# Side-chain changes in a minibinder against a stress responsive A/B barrel domain

The target is a stress responsive A/B barrel domain from Cyclobacteriaceae.

Target sequence: MPNRRKFMAVLTTLGLGAFISNQIHAKTNANMIVHQVFFWLNDPDSDLKTVMDGCRKIAQTKSVKDFKIGVPAGTSRREVVDHSFHISLTVYFDSIADHDLYQSDPVHLQFVADHKDKWSEVKVYDFEV

The site centers on a mostly helical stretch of the target from His99 to Asp114. It mixes polar residues, including Asp100, Gln103 and Ser104, with the nonpolar Pro106, Leu109, Val112 and Ala113. Beside it lie the strand residues His35, Phe39, Val122 and Val124, and the loop residue Trp119.

The binder is a helical miniprotein of 63 residues.

Starting sequence: MSKEAALKIYKNYNESFEILKKKGLEEKFPEFFKEFKKINSSKLSKEEKAEAQRDLYHEFFYI

Predicted starting complex, target first:
């Protein structure tokens, strides 16, 4: 069985952030990556359905483990609650490598190329669970 | 990134680039196309190209 200390020594010797971070994540304790996206649309009345359908298509690409797509919930208004977005897309990956395959997937790139002019703002939160 | 992951990503980026070119999107994204061609014609290994192409795609298309 490979030694965990040997794995870490190889990572520090390489000194490459993107390469090393992918190896550390895959080896130490395979945490899922959550890629959470909020869209503000220029004209939600016209474009909500079209952009949501695009989100469903990219969320079903081969590197995606799971996904949720939604709209603002009817929870109580509070200063800390932002209900102003139009679409929430949450995508789960088994690794950073799978996230990178998602970002490079032709289906994903075509979605962005087709719809980028329909949103005024996008916020992305990437975190581990 | 593993060598296997880098090769898959490299293939995806090049396939996607050809799709965007076939759709006539070069006029919409001229700097992206210019930089992608520059990376692709460089002396970098496929692994190094994949990393550079990832950074370029993330600059223009990260969602």
């Amino acid at each position: 069985m490979p030694n965990r200390r040997k794995f870490m020594a190889v990572l520090t010797t390489l000194g490459l952030g993107a390469f090393i971070s992918n190896q550390i994540h895959a080896k130490t304790n395979a945490n899922m990556i959550v890629h959470q996206v909020f869209f503000w649309l220029n004209d939600p009345d016209s474009d909500l359905k079209t952009v949501m359908d695009g989100c469903r298509k990219i969320a079903q690409t081969k590197s995606v483990k799971d996904f949720k797509i939604g709209v603002p919930a009817g929870t109580s208004r509070r200063e800390v609650v932002d209900h102003s977005f139009h679409i929430s897309l949450t995508v789960y990956f088994d690794s950073i490598a799978d996230h990178d395959l998602y970002q490079s997937d032709p289906v994903h790139l075509q979605f962005v190329a087709d719809h980028k002019d329909k949103w005024s703002e996008v916020k992305v939160y990437d975190f581990e669970v | 990134m593993s060598k296997e992951a880098a090769l898959k990503i490299y293939k995806n980026y090049n396939e996607s680039f050809e799709i965007l070119k076939k759709k006539g999107l070069e006029e919409k994204f001229p700097e992206f196309f210019k930089e992608f061609k520059k990376i692709n014609s460089s002396k970098l290994s496929k692994e190094e190209k994949a990393e550079a192409q990832r950074d370029l795609y993330h600059e223009f298309f990260y969602i």

It meets the target through its first and third helices, the loop after the first helix, and its C-terminal tail. All structures and binding effects described here are inferred by computation, and none has been measured. Each design is made from the running best, initially the starting sequence, and compared with it.

## Design 1: phenylalanine 60 to asparagine

Binder Phe60, at the end of the third helix, hydrogen bonds through its backbone to target Lys116. The change to asparagine is predicted to be tolerated, with no gain, so the starting sequence remains the running best. Asn60 keeps the same bond, and a contact made by the backbone probably depends little on the side chain.

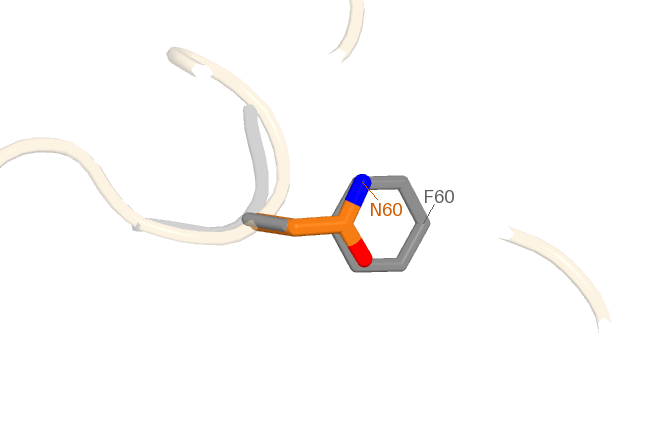
Phenylalanine 60 to asparagine, with the old side chain gray and the new one orange; target residues, blue in the close-ups, are too distant to appear here. Each close-up shows one of several predicted models, with close polar atoms joined by dashes; the description keeps to bonds found in a majority of the models.

## Design 2: phenylalanine 61 to methionine

Phe61, in the binder's tail, rests against target Leu109 and Val112. With methionine here, the design ranks higher and becomes the running best.

Met61 retains Leu109, and the binder shifts. Binder Tyr57 now meets target Ser104, His58 hydrogen bonds to target Asp100, and Ile63 reaches target Phe111, while the first helix gives up contacts with target Asp100, Ser104 and Gln110. A flexible side chain may let the third helix and tail settle more favorably.

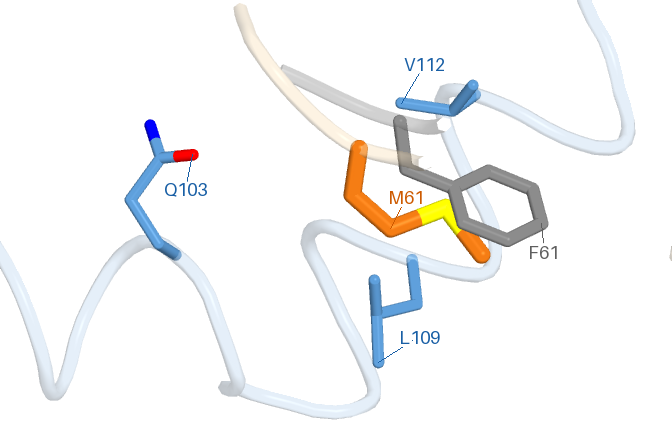
Phenylalanine 61 to methionine, with target Gln103, Leu109 and Val112.

## Design 3: asparagine 12 to glutamine

Asn12, on the binder's first helix, only grazes target Leu101 and Ser104. Predicted binding is essentially unchanged with glutamine, and the change is not kept. The longer side chain lies against Leu101, but that contact apparently adds little.

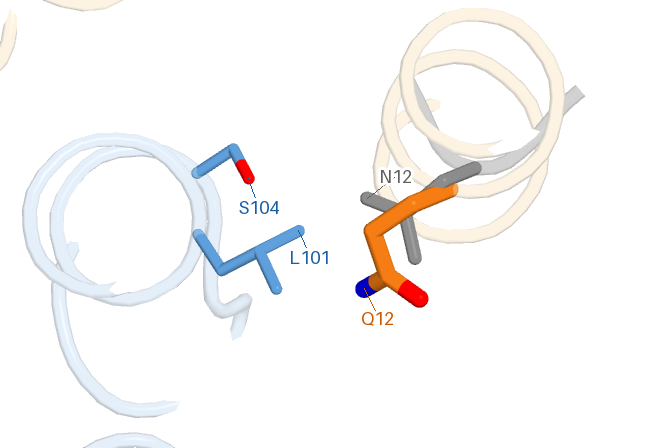
Asparagine 12 to glutamine, beside target Leu101 and Ser104.

## Design 4: leucine 20 to isoleucine and isoleucine 63 to tryptophan

Binder Leu20, on the first helix, touches target Pro106 and Leu109. The terminal Ile63 sits among target Phe39, Phe111, Val112, Trp119 and Val122, with its backbone hydrogen bonded to His35. The pair ranks about level with the running best, which stays.

Ile20 keeps only Leu109. Trp63 loses Phe39 and Phe111 but adds backbone hydrogen bonds to target Tyr102 and His108, and binder Lys28 comes against target Ala113. These gains may offset the lost nonpolar contact.

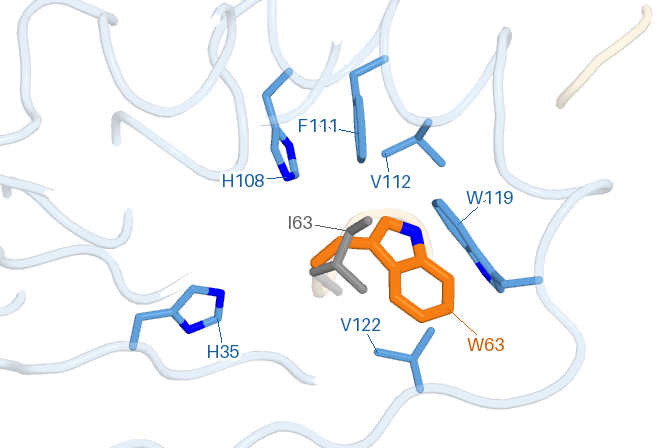
Isoleucine 63 to tryptophan, with the old binder laid onto the new pose, among target His35, His108, Phe111, Val112, Trp119 and Val122.

## Design 5: lysine 23 to arginine and phenylalanine 29 to methionine

Binder Lys23, late in the first helix, brushes target Pro106 and Gln110, while Phe29 in the following loop covers target Val112 and Ala113. Together the changes are computed to be strongly unfavorable, and both are dropped.

Arg23 hydrogen bonds to Gln110, but Met29 loses Val112, the pose moves, and binder His58 loses its bond to target Asp100. The ring at 29 may help seat the binder, although the arginine could also be responsible.

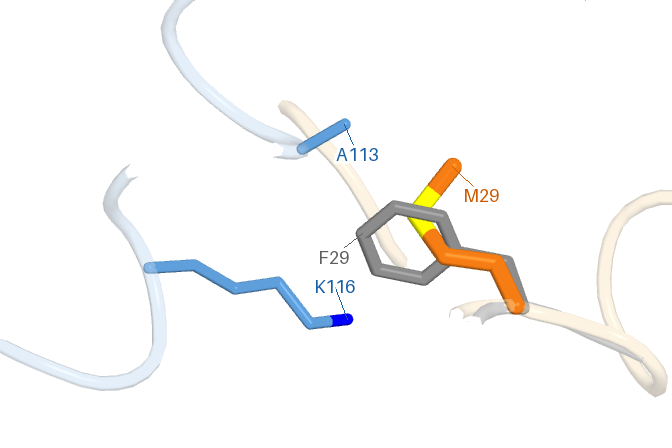
Phenylalanine 29 to methionine, with the old binder laid onto the new pose, near target Ala113 and Lys116.

## Design 6: tyrosine 13 to arginine

Tyr13, on the binder's first helix, lies against target Ser104. Arginine is predicted to be severely damaging, so tyrosine stays. Arg13 still touches Ser104, and binder Asn12 gains contact with target Leu101, so the contacts do not explain the drop. One possibility is that the rigid ring gives support that a flexible, charged chain cannot.

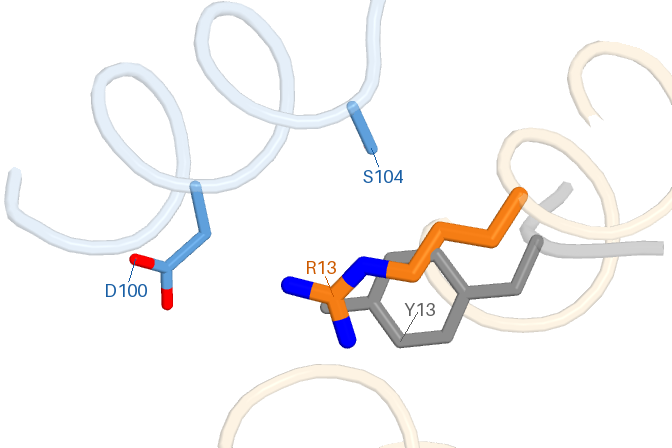
Tyrosine 13 to arginine, with target Asp100 and Ser104.

## Design 7: tyrosine 62 to glutamine

In the running best, Tyr62 of the binder's tail makes only glancing contact with target Gln103 and Trp119. Predicted binding is improved by glutamine, and Gln62 joins Met61 in the running best. The new residue is also at the margin, skimming target Gln103 and Val124, so no clear contact accounts for the gain. Removing a bulky, little-used ring may ease the fit of the tail.

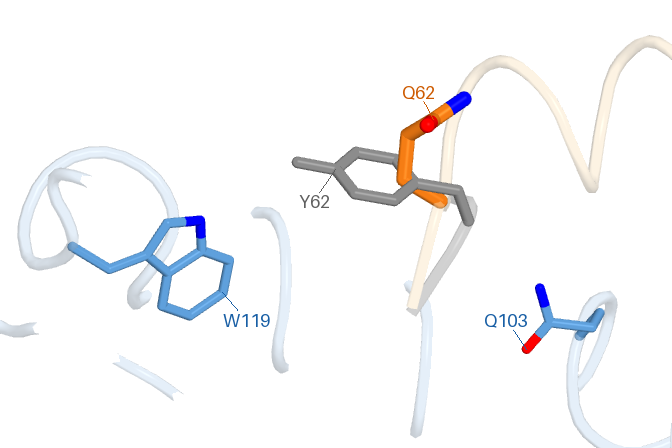
Tyrosine 62 to glutamine, near target Gln103 and Trp119.

## Design 8: asparagine 12 to glutamine and methionine 61 to phenylalanine

Binder Asn12 lightly touches target Leu101 and Ser104, and Met61 now lies among target Gln103, His108, Leu109 and Val112. This design ranks far lower and is set aside.

Gln12 hydrogen bonds to Leu101 and Ser104, but Phe61 keeps only Val112. The binder moves, and the backbone of Ile63 loses its bond to target His35. Designs 2 and 3 point to phenylalanine as the likelier cause. New hydrogen bonds on the first helix evidently need not make up for a disturbed tail.

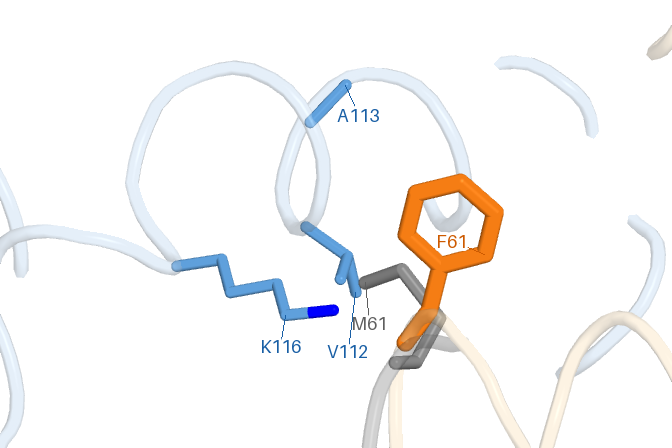
Methionine 61 to phenylalanine, with the old binder laid onto the new pose, beside target Val112, Ala113 and Lys116.

## Design 9: tyrosine 57 to serine

Tyr57, on the binder's third helix, leans on target Ser104. Serine reduces predicted binding, and tyrosine is retained. Ser57 has no lasting contact with the target, and binder Leu20, Leu25 and His58 lose contacts with target Pro106, Gln110 and Gln103, respectively. Serine is probably too short to span the gap, and new contacts from binder Ile9 and Asn12 do not appear to compensate.

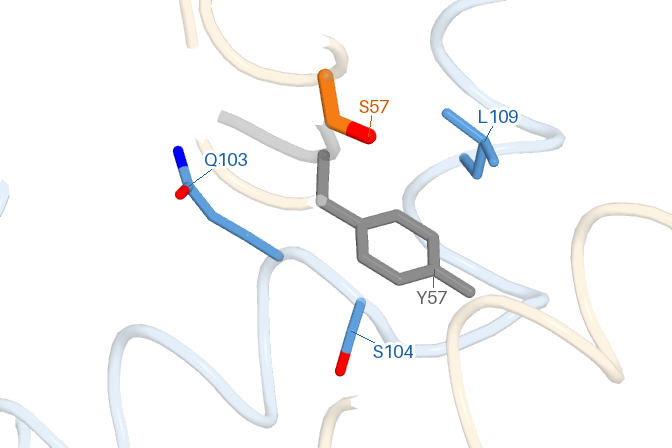
Tyrosine 57 to serine, with target Gln103, Ser104 and Leu109.

## Design 10: isoleucine 9 to leucine and glutamine 62 to tyrosine

Binder Ile9, on the first helix, has no consistent contact in the running best, and Gln62 just reaches target Gln103 and Val124. The combination is computed to be unfavorable and is not carried forward.

Leu9 meets target Leu101 and binder Asn12 bonds to target Ser104, but Tyr62 stays marginal and its neighbor Met61 loses target His108. This agrees with the preference for glutamine in design 7, though the effect of Leu9 is not isolated.

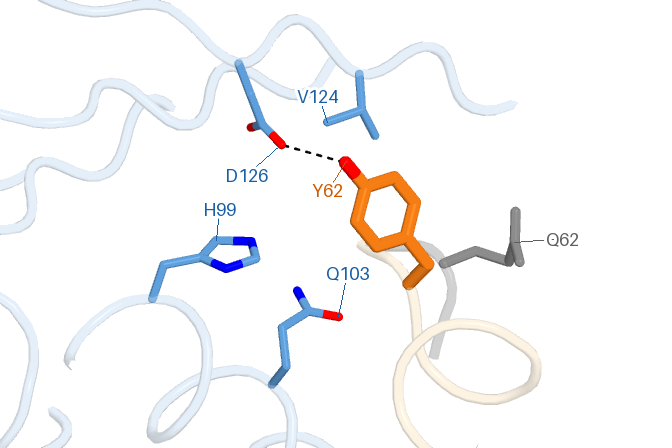
Glutamine 62 to tyrosine, with target His99, Gln103, Val124 and Asp126.

## Design 11: serine 16 to asparagine and methionine 61 to tyrosine

Binder Ser16, on the first helix, hydrogen bonds to the backbone of target Ser104 and touches Pro106. Met61 contacts target Gln103, His108, Leu109 and Val112. The pair is predicted to be advantageous, and both changes enter the running best.

Asn16 keeps the serine's contacts and also bonds to the Ser104 side chain. Tyr61 leaves Val112, adds contact with target Ser104 and Asp105, and hydrogen bonds to their backbones. Its hydroxyl offers an interaction that phenylalanine cannot, which may explain why the two rings fare differently. Both new residues engage the same polar stretch, and either or both could supply the gain.

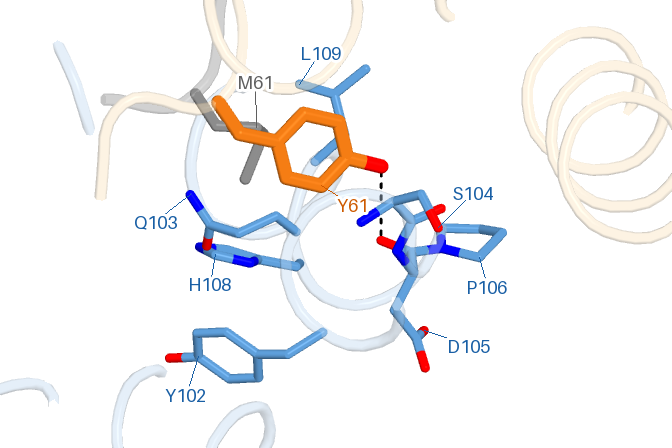
Methionine 61 to tyrosine, with target Gln103, Ser104, Asp105, His108 and Leu109 among the residues drawn.

## Design 12: asparagine 16 to threonine and leucine 25 to aspartate

Binder Asn16 bonds to the backbone and side chain of target Ser104 and touches Pro106. The binder's loop residue Leu25 lies on target Leu109 and Gln110. Predicted binding is sharply reduced, and the running best stands.

The binder cannot be placed reliably, so its new contacts are unknown. Threonine may be too short to reproduce the amide's bonds, and aspartate would bring a charge against the nonpolar Leu109.

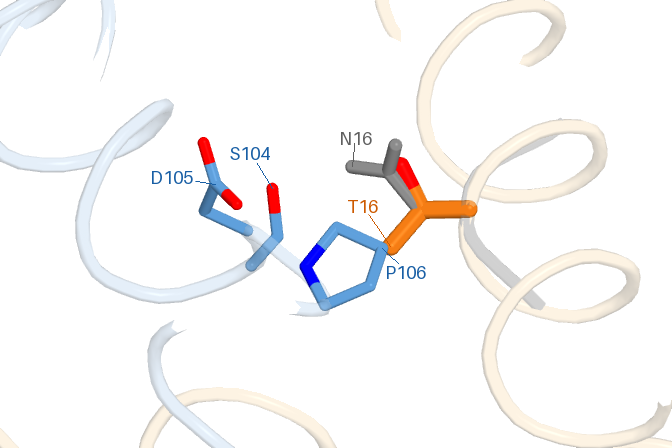
Asparagine 16 to threonine, with the variant laid onto the earlier design's pose, near target Ser104, Asp105 and Pro106.

## Design 13: asparagine 16 to leucine and isoleucine 63 to methionine

Binder Asn16 is hydrogen bonded to target Ser104, while Ile63 occupies the nonpolar cluster around target Phe39 and Trp119 and bonds to His35. The design ranks far lower, and neither change is kept.

Again the modelled placement is too uncertain to read contacts from. Leucine has no side-chain hydrogen bonds to offer Ser104, which makes it a plausible cause, but methionine at 63 is not tested alone and may contribute.

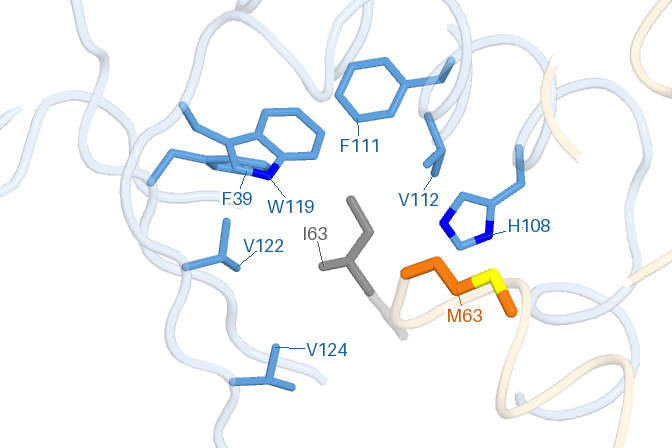
Isoleucine 63 to methionine, with the variant laid onto the earlier design's pose, among target residues including Phe39, Phe111, Val112, Trp119 and Val122.

## Design 14: asparagine 14 to leucine

Asn14 is on the binder's first helix and makes no persistent contact with the target. Leucine is computed to be unfavorable, so asparagine remains. Leu14 is also off the interface, leaving the result unexplained by contacts. The cost may lie within the binder, perhaps from exposing a nonpolar group to water.

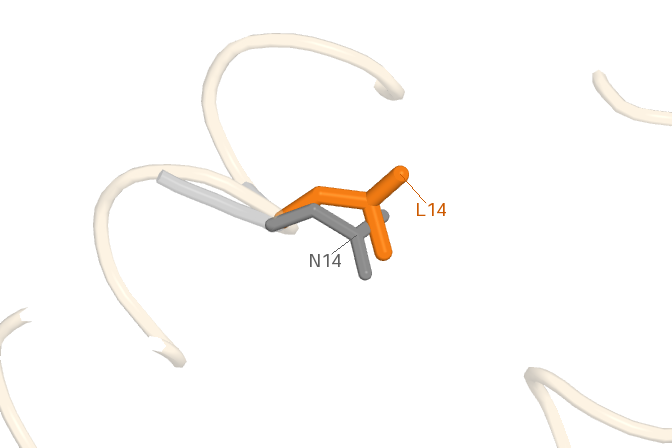
Asparagine 14 to leucine, with no target residue near enough to draw.

## Design 15: asparagine 12 to glutamine and leucine 20 to valine

Binder Asn12 skims target Leu101 and Ser104, and Leu20 rests on target Pro106 and Leu109. With both changes the design ranks higher and takes over as the running best.

Gln12 only grazes Leu101, and Val20 keeps the leucine's partners. Binder Leu25 and Lys28 gain contact with target Ala113, and Arg54 with target Asp100. Meanwhile binder Lys23, Phe29 and Tyr61 lose target Pro106, Leu109 and Gln103, respectively. The smaller valine may let the nearby loop settle differently. Gln12 alone makes little difference in design 3, but the surrounding sequence differs there, so the credit belongs to the pair.

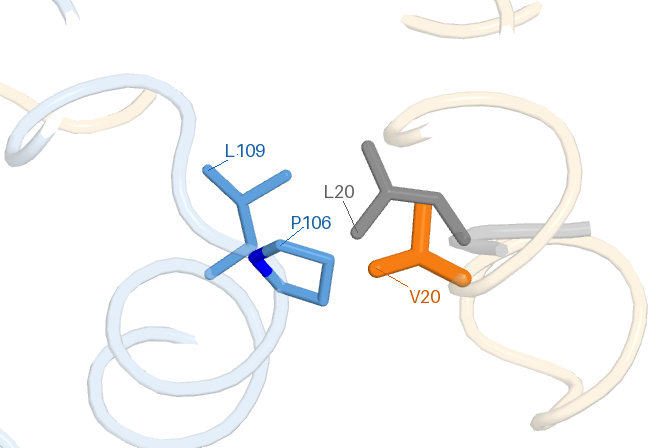
Leucine 20 to valine, against target Pro106 and Leu109.

## Design 16: isoleucine 63 to valine

Binder Ile63 touches target Phe39, Phe111, Val112, Trp119 and Val122, and its backbone bonds to His35 and His108. Valine is predicted to be tolerated but no better, so isoleucine stays. Val63 loses Val112 and the His35 bond while keeping the rest, which suggests that a slightly smaller branched side chain fills enough of the space.

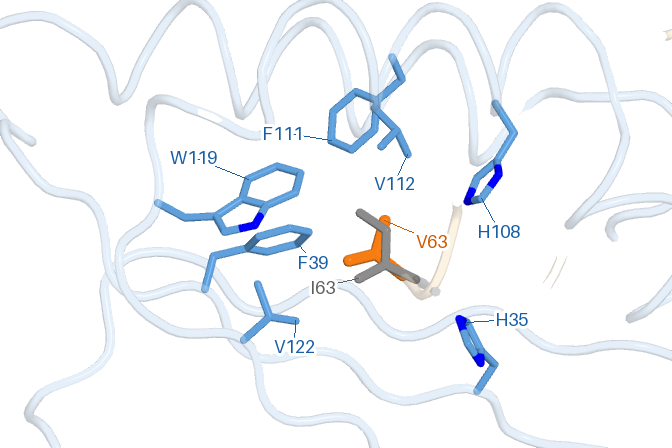
Isoleucine 63 to valine, with target His35, Phe39, His108, Phe111, Val112, Trp119 and Val122.

## Design 17: asparagine 16 to serine and valine 20 to leucine

Binder Asn16 bonds to target Ser104 and touches Pro106, and Val20 contacts target Pro106 and Leu109. Restoring both starting residues is predicted to be highly damaging, and the running best is unchanged.

Ser16 keeps the bond to the Ser104 backbone but lacks the one to its side chain, and Leu20 misses Pro106. In the binder's loop, Leu25 loses target Leu109 and Gln110, and Phe29 loses target Val112. Asn16 and Val20 may jointly position the helix and loop, though their shares cannot be separated.

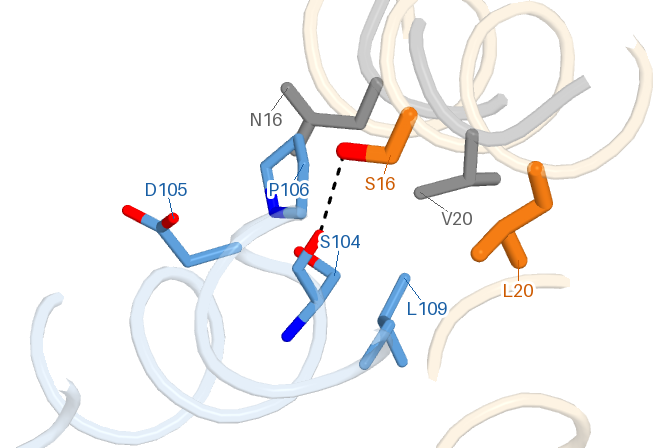
Asparagine 16 to serine and valine 20 to leucine, with target Ser104, Asp105, Pro106 and Leu109.

## Design 18: arginine 54 to lysine

Arg54, on the binder's third helix, lies against target Asp100. Predicted binding is about the same with lysine, and arginine is retained. Lys54 makes the same contact, so either long, positively charged side chain seems to suit this acidic neighbor.

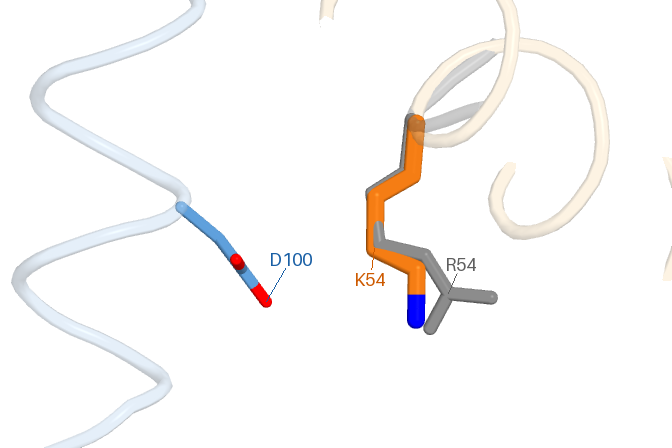
Arginine 54 to lysine, beside target Asp100.

## The overall best and what the predictions favor

Design 15 is the overall best. It ranks far higher than the start, and its interface is predicted with confidence. Its net changes are asparagine 12 to glutamine, serine 16 to asparagine, leucine 20 to valine, phenylalanine 61 to tyrosine and tyrosine 62 to glutamine.

Final sequence: MSKEAALKIYKQYNENFEIVKKKGLEEKFPEFFKEFKKINSSKLSKEEKAEAQRDLYHEFYQI

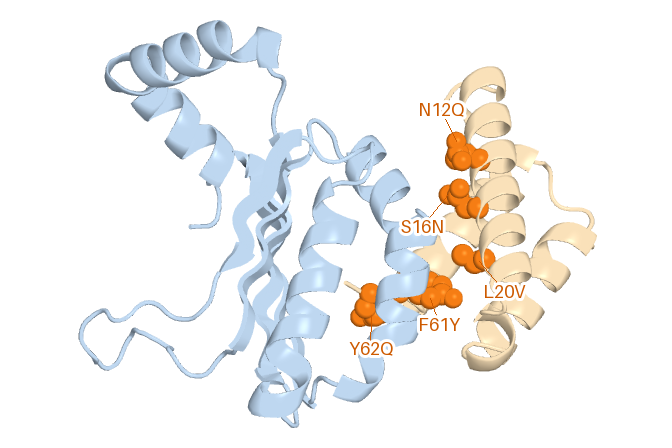
The whole final complex, with the target pale blue, the binder pale orange and the side chains that differ from the start as orange spheres.

Around target Ser104, the predictions favor a hydrogen-bonding asparagine at binder position 16, with tyrosines at 13 and 57. Every design that replaces Asn16 ranks far lower, though each carries a second change. Across target Pro106, Leu109, Val112 and Ala113, the favored binder surface is nonpolar, formed by Ile19, a compact Val20, Leu25 and Phe29.

In the binder's tail, methionine is favored over phenylalanine at 61, and tyrosine paired with Asn16 ranks higher still. In the final model Tyr61 rests on target Leu109 and Val112 without its earlier hydrogen bonds, so those bonds are an uncertain basis for design. Glutamine is favored over tyrosine at 62. Position 63 suits a nonpolar side chain such as isoleucine or valine against target Phe39, Phe111, Trp119 and Val122, with its backbone near target His35 and His108. There is some latitude at binder position 54, and at 60 in the starting sequence.

The predictions argue against arginine at binder position 13, serine at 57 and leucine at 14, even though 14 lies off the interface. On the weaker evidence of paired changes, they also discourage giving up the amide at 16, placing a negative charge at 25 or removing the ring at 29. They do not favor added hydrogen bonds that come with the loss of the loop's or tail's fit against the target.